An isoleucine on a strand, set between two glutamates, marked the site studied here on the large ribosomal subunit protein uL24 from Chlamydiota. The binder was a helical miniprotein of 74 residues.

Target sequence: MKLNRSRKLRQGDKVVVIAGNSKGQTGTILRIAEDRVVVQGVNLRKKHVRPTQENPKGGILEIEKSIHLSNVMACDEEGNAVKLKHKVDSKGEKQLVFTQNGKETVFRSVKKQSAS

Starting binder sequence: GSREERRAALRRTLERVARRGAEAAARWLEANREEFGMSDADVEWFAMLLRRYPNRGLRAEAAAYLVDDFFEDQ

Structure prediction before any mutation:
Amino acid sequence: MKLNRSRKLRQGDKVVVIAGNSKGQTGTILRIAEDRVVVQGVNLRKKHVRPTQENPKGGILEIEKSIHLSNVMACDEEGNAVKLKHKVDSKGEKQLVFTQNGKETVFRSVKKQSAS
Amino acid sequence: GSREERRAALRRTLERVARRGAEAAARWLEANREEFGMSDADVEWFAMLLRRYPNRGLRAEAAAYLVDDFFEDQ
């Protein structure tokens, strides 16, 4: 089980799907639990709701279904998959960074609001 | 209670409460989550999804979908 890769990702991270039926799609992580992830706009399930007395216009439900964490990677602003690694900045704060064409870019800080 | 009985009970009640509002559904889920094996993250996800649908009929349908999805992933 490759939990180390999944432990770098958290709610709010931008990811690209690298395998499965949603391959190539990008989005922001809405929820991570164990080995599954819900990504905004990814793996959408659409259900047409027929008109009823309670809901005379009907409508469409669009709800993300989870996908396996092994099917996603962090991505840059253009949707290209990147490999994250830890780095400590000059203040001693942990960062997640990635390298593209010899250039290192900060993905985000690792620090959480209520540090423990 | 069998898995199917827990699923049916959750769906029936959550549909009803979700018609009243997403926050009413969230509060009910918080109070009852252990009975259905739901984590805090599961409750938060349900609440987020239900808030997408201000129409009470659509919100109830979303609730039913979420229950089915939750039990498929168990």
């Amino acid at each position: 089980m490759k939990l180390n890769r999944s432990r770098k990702l958290r709610q709010g991270d931008k990811v690209v799907v690298i395998a499965g039926n949603s391959k190539g799609q990008t989005g922001t992580i809405l929820r991570i639990a164990e080995d599954r992830v819900v990504v905004q706009g990814v793996n959408l399930r659409k259900k047409h709701v027929r008109p009823t007395q309670e809901n005379p216009k009907g409508g469409i439900l669009e709800i993300e279904k989870s996908i396996h964490l092994s099917n996603v990677m962090a991505c840059d602003e253009e949707g290209n998959a990147v490999k994250l690694k830890h780095k400590v900045d000059s203040k001693g704060e942990k960062q997640l960074v990635f390298t593209q064409n010899g250039k290192e870019t900060v993905f985000r800080s690792v620090k959480k609001q209520s540090a423990s | 209670g069998s898995r199917e009985e827990r699923r049916a009970a959750l769906r029936r009640t959550l549909e009803r409460v979700a018609r009243r509002g997403a926050e009413a559904a969230a509060r009910w889920l918080e109070a009852n989550r252990e009975e259905f094996g739901m984590s805090d993250a599961d409750v938060e996800w349900f609440a987020m999804l239900l808030r997408r649908y201000p129409n009470r009929g659509l919100r109830a349908e979303a609730a039913a979908y979420l229950v089915d999805d939750f039990f498929e992933d168990q």

All structures and outcomes reflect a computational model's reading of the interface, and none was measured in a laboratory. Each variant was built on and compared with the template, meaning the best design so far, and only improvements were carried forward. Edited positions always belong to the binder.

## Variant 1

The edit was E to L at position 61, where glutamate formed a salt bridge with target K47 and touched target V49. Predicted binding was weaker than the template's. Leucine kept only the contact with target V49, while binder Y65 settled against target K47. A nonpolar group may have been a poor neighbour for that lysine.

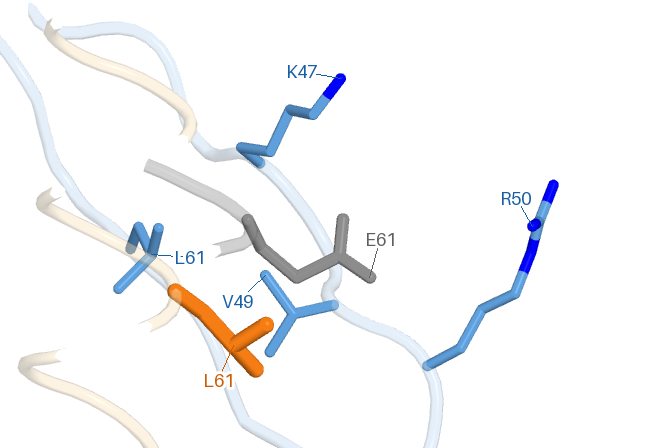
E to L at position 61, with the old side chain gray, the new one orange, and target K47, V49, R50 and L61 blue. Only one of the repeated predictions is pictured each time, with dashes for its possible hydrogen bonds; the text follows the consensus of the predictions, so the two can differ.

## Variant 2

L to V at position 49 shortened a helix 3 side chain resting on target I63. Relative to the template, this greatly strengthened the modelled association, and the edit was kept. Valine touched the same isoleucine, so the contacts did not explain the gain, although a smaller residue may have let the helix sit more snugly.

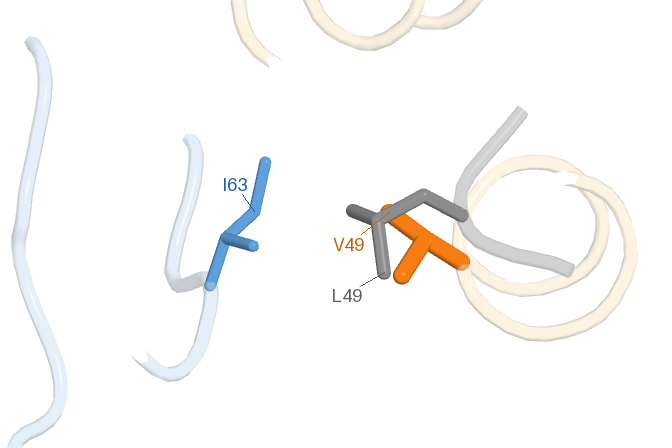
L to V at position 49, beside target I63.

## Variant 3

E to S at position 61 replaced the glutamate that paired with target K47 and leaned on target V49. The binder was predicted to bind about as well as before. Serine retained only the contact with target V49. The salt bridge therefore seemed dispensable here, suggesting that leucine itself caused the earlier penalty, though the templates differed.

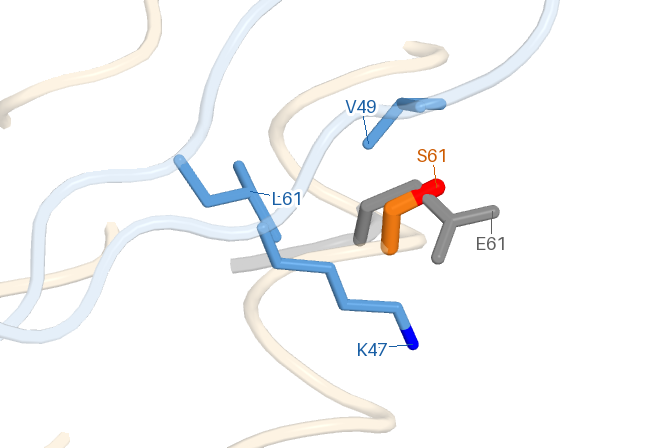
E to S at position 61, with target K47, V49 and L61.

## Variant 4

W to A at position 45 was combined with G to V at position 57. The tryptophan lay across target L30, R31, V38 and E64, while the glycine only grazed target E54 and N55. Computed affinity increased as a result, and both edits entered the template.

Alanine kept only target L30, and valine rested against target E54 and N55. Target R31 exchanged its salt bridge with binder D42 for bridges with binder D69 and D73, and binder A41 reached target Q11. Either reduced bulk or better coverage of the target loop could have helped.

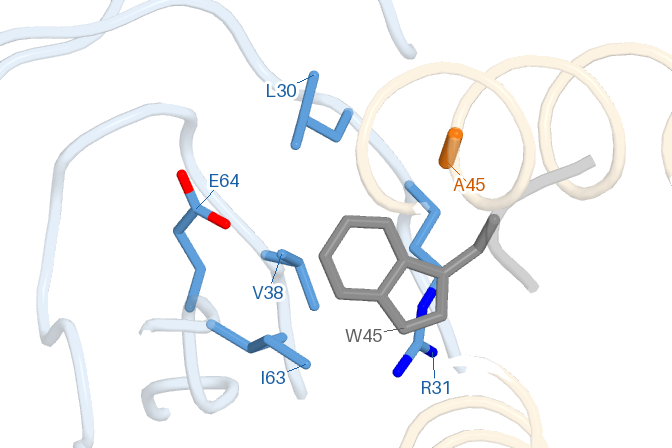
W to A at position 45, with target L30, R31, V38, I63 and E64.

## Variant 5

R to Y at position 56 replaced an arginine salt-bridged to target E54. The tyrosine form was predicted to perform on a par with the template. It lay against that glutamate and hydrogen-bonded to it, while binder D69 added packing against target K65. A positive charge appeared unnecessary here.

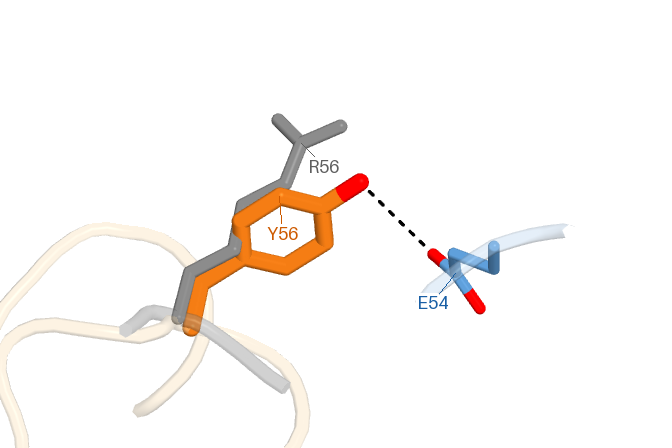
R to Y at position 56, beside target E54.

## Variant 6

R to Y at position 19 accompanied A to V at position 62. The arginine, in helix 1, paired with target E54, and the alanine, in helix 4, touched target L61. This variant was expected to show far weaker binding than the template.

Tyrosine hydrogen-bonded to target E54 and valine additionally reached target I63, but binder A45, V49 and R52 lost their respective contacts with target L30, I63 and the E62 backbone. Valine may have wedged helix 3 away, although neither edit was tested alone.

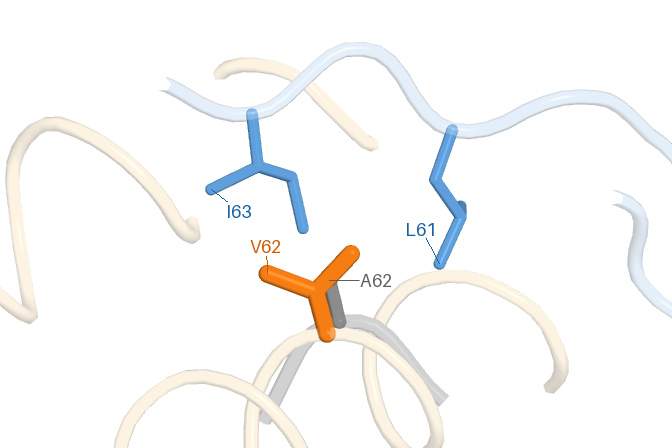
A to V at position 62, with target L61 and I63.

## Variant 7

The edits were R to M at position 19, which bridged to target E54, and A to P at position 45, which touched target L30. Modelled binding was weaker than the template's. Methionine found no stable partner, while proline stayed on target L30. Binder A41 lost target Q11, and binder D69 lost target R31. The missing charge or proline's distortion of helix 3 could have been responsible.

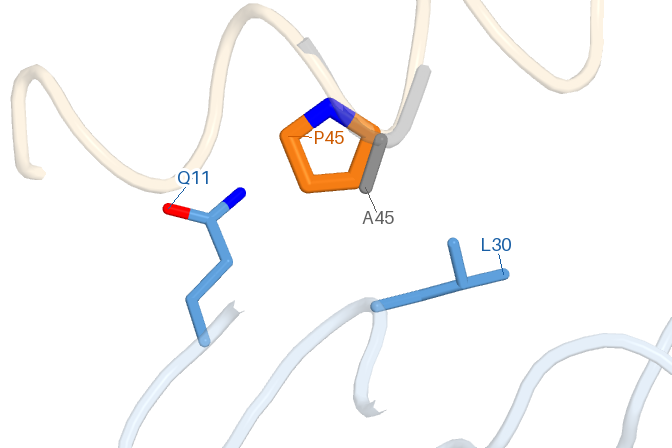
A to P at position 45, with target Q11 and L30.

## Variant 8

A to D at position 45 came with R to Q at position 52. The alanine touched target L30, and the arginine bonded to the backbone of target E62 and paired with target E64. Together the edits greatly weakened the predicted association. The binder could not be placed reliably, leaving its contacts unknown. A charge beside leucine and the loss of arginine's bonds were both plausible causes.

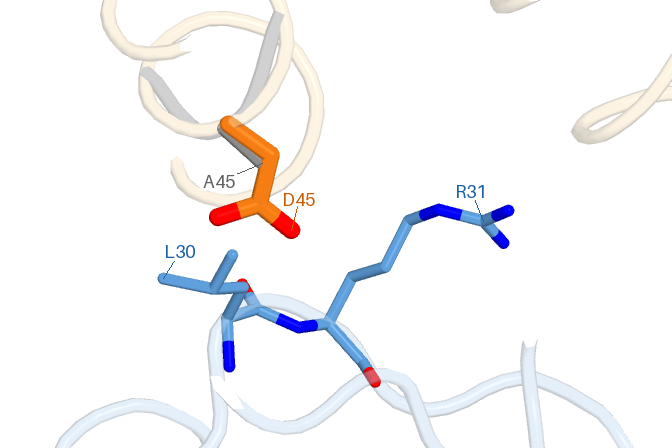
A to D at position 45, with the variant laid onto the earlier design's pose beside target L30 and R31.

## Variant 9

A to S at position 41 added a hydroxyl to a residue touching target Q11. The design was computed to bind essentially no differently. Serine kept that contact and gained a backbone hydrogen bond with the glutamine, which apparently added little.

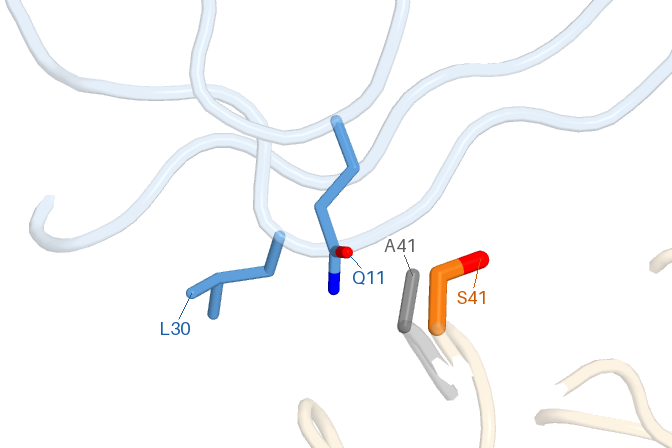
A to S at position 41, with target Q11 and L30.

## Variant 10

D to E at position 73 lengthened a side chain that formed salt bridges with target R31 and R36 and a hydrogen bond with target S66. Predicted affinity decreased as a result. Glutamate held no lasting contact despite its identical charge, suggesting that this network depended on aspartate's geometry.

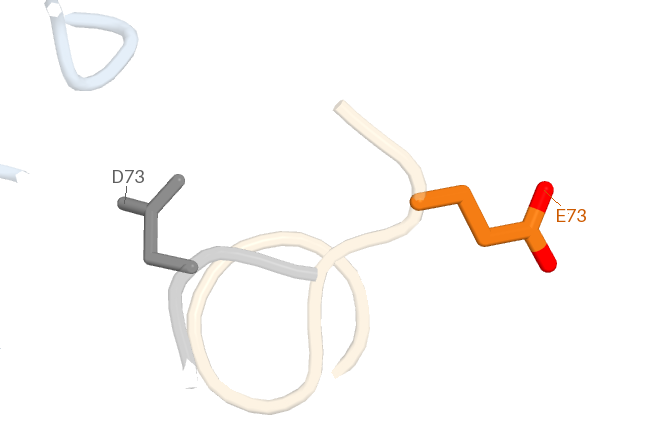
D to E at position 73, with the old binder laid onto the new pose and no target residue near enough to draw.

## Variant 11

L to F at position 58 was paired with E to K at position 72. The leucine nestled against target V49, G59 and L61, and the glutamate bridged to target K65. In the model, this form performed far worse than the template.

Phenylalanine added target G58 to its contacts, while lysine placed a like charge near target K65. Binder V49 left target I63, and binder R52 lost its bond to the target backbone. Repulsion, crowding or both may have shifted the binder.

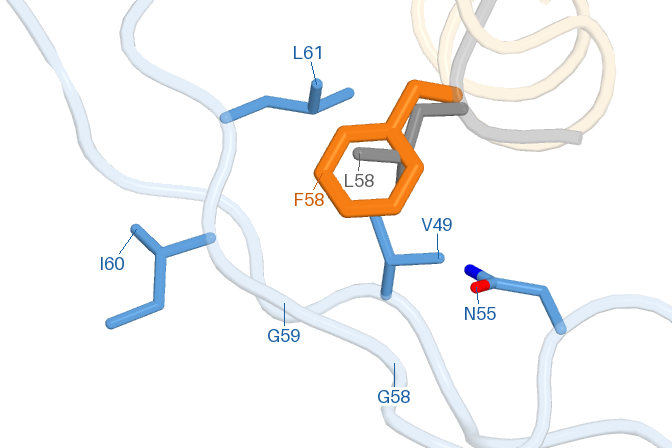
L to F at position 58, with target V49, N55, G58, G59, I60 and L61.

## Variant 12

V to F at position 57 enlarged the residue lying against target E54 and N55. The variant was expected to show binding on par with the template. Phenylalanine kept both contacts, although binder R56 lost its bridge to target E54. This loop seemed able to accommodate bulk without rewarding it.

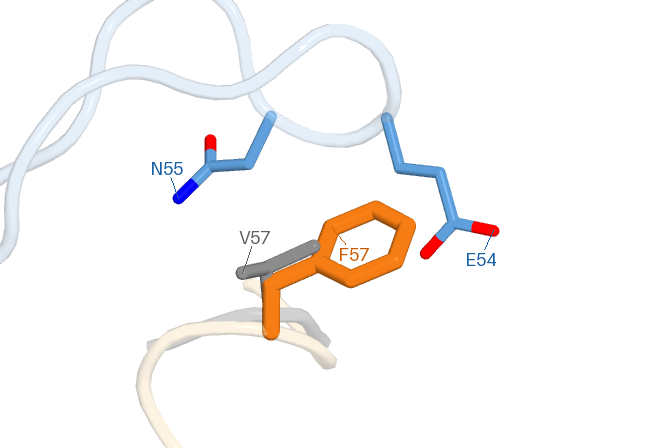
V to F at position 57, with target E54 and N55.

## Variant 13

The edits were R to Q at position 56, a salt-bridge partner of target E54, and V to L at position 57, which touched target E54 and N55. Computed binding was comparable to the template's. Leucine preserved both contacts and glutamine made none consistently, again implying that the bridge from position 56 mattered little.

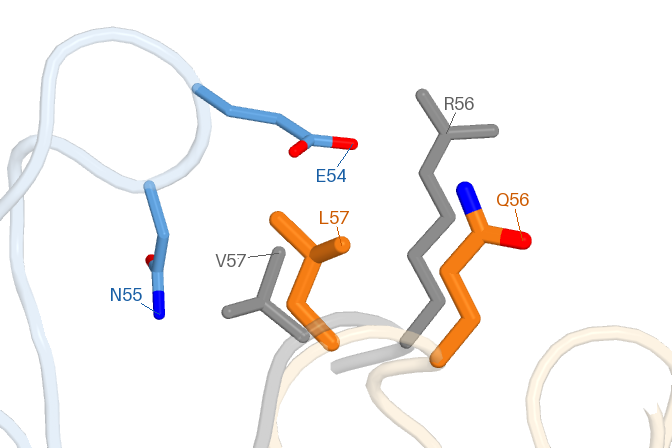
V to L at position 57 and R to Q at position 56, with target E54 and N55.

## Variant 14

D to L at position 69 replaced an aspartate bridging target R31 and K65. Relative to the template, this sharply weakened the modelled association. Leucine lay against target I63 and K65, and binder F70 gained packing and a backbone hydrogen bond with target R31. These contacts apparently could not replace an acid within this basic patch.

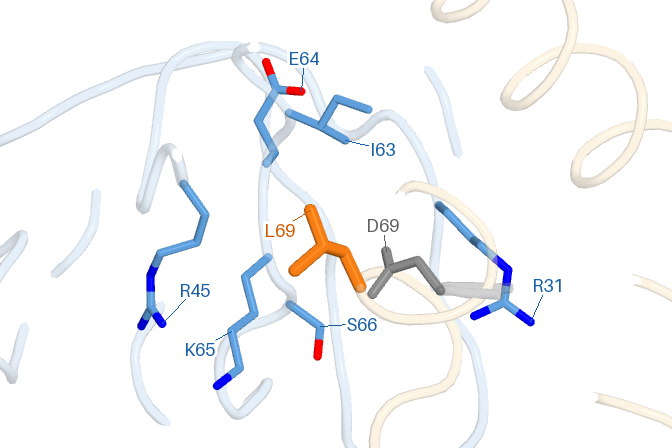
D to L at position 69, with target R31, R45, I63, E64, K65 and S66.

## Variant 15

A to K at position 62 put a long, charged side chain where alanine met target L61. The binder was predicted to bind far worse. Lysine bonded to the backbone of target E62 and paired with target E64, but binder R52 lost its own bond to that backbone. Binder V49 slid from target I63 to L30, and binder M48 from target L30 to T28. As with valine here, extra bulk seemed to displace helix 3.

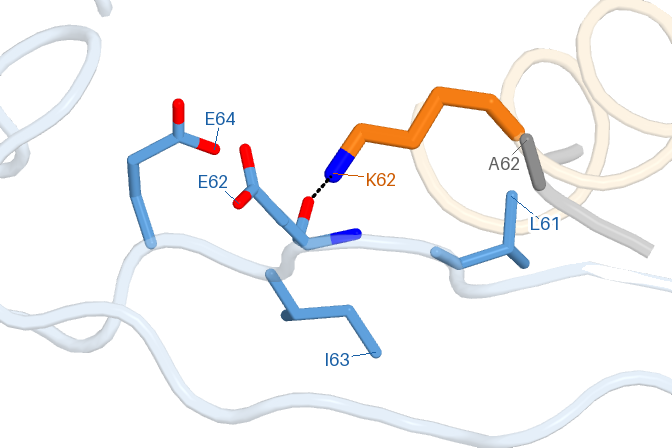
A to K at position 62, with target L61, E62, I63 and E64.

## Variant 16

R to Q at position 19 accompanied Y to Q at position 53. The arginine paired with target E54, while the tyrosine, in a loop, covered target L61 and hydrogen-bonded to the backbone of target E62. Computed affinity fell steeply as a result.

Binder Q19 had no stable partner, Q53 scarcely reached target L61, and binder R56 and V57 both lost target E54. Removing the aromatic anchor may have been costly, but its effect could not be separated from the arginine's.

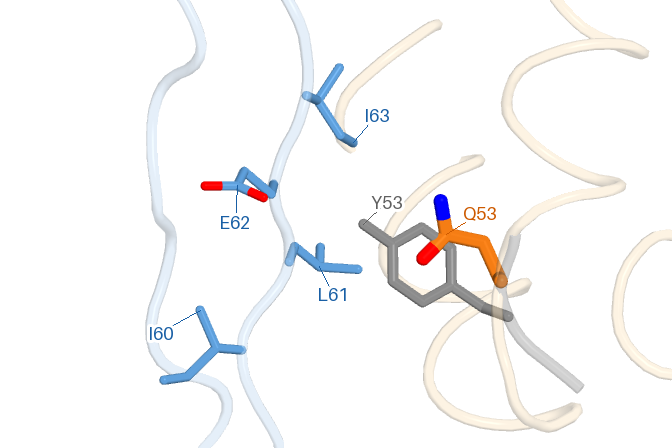
Y to Q at position 53, with target I60, L61, E62 and I63.

## Variant 17

M to V at position 48 shortened a helix 3 residue resting on target L30. The valine form was predicted to perform better than the template, and the edit was kept. Valine stayed on that leucine, while binder D69 lost its bridge to target R31 and added packing against target K65. The contacts offered no clear explanation, though a compact side chain may have fitted more easily.

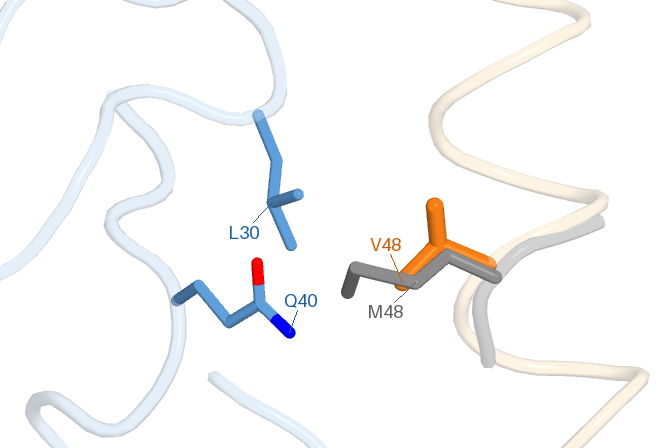
M to V at position 48, with target L30 and Q40.

## The resulting design

Variant 17 was the best overall, with a confidently modelled interface and far stronger predicted binding than the starting design. It carried W to A at position 45, M to V at position 48, L to V at position 49 and G to V at position 57.

Final binder sequence: GSREERRAALRRTLERVARRGAEAAARWLEANREEFGMSDADVEAFAVVLRRYPNRVLRAEAAAYLVDDFFEDQ

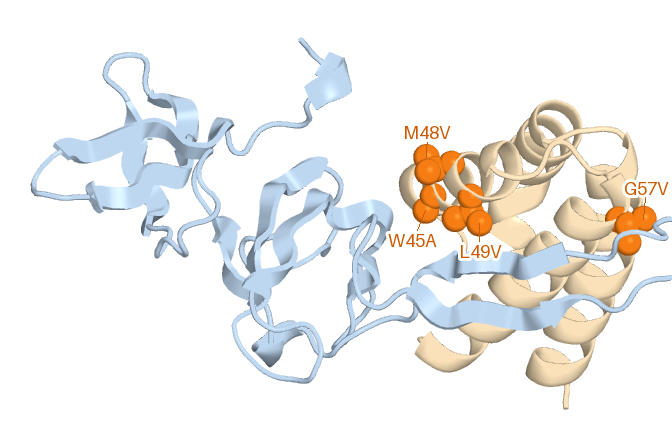
The final complex, with the target pale blue, the binder pale orange and side chains that differ from the start as orange spheres.

## What the predictions favored

The predictions favored compact nonpolar residues facing target L30, L61 and I63: alanine at binder positions 45 and 62, and valine at 48 and 49. Around these, the best design retained binder R52 and Y53 on the target backbone, L58 against the target strands and R19 opposite target E54, although these four were only changed in double edits. The basic patch of target R31, R36 and K65 was best met by aspartates at binder positions 69 and 73, and probably glutamate at 72.

Binder positions 41, 56 and 57 tolerated the replacements tried, and 61 accepted serine but fared worse with leucine. The predictions argued against lysine at 62, leucine at 69 and even glutamate at 73. Less directly, they disfavored valine at 62, proline or aspartate at 45, added bulk at 58 and a positive charge at 72.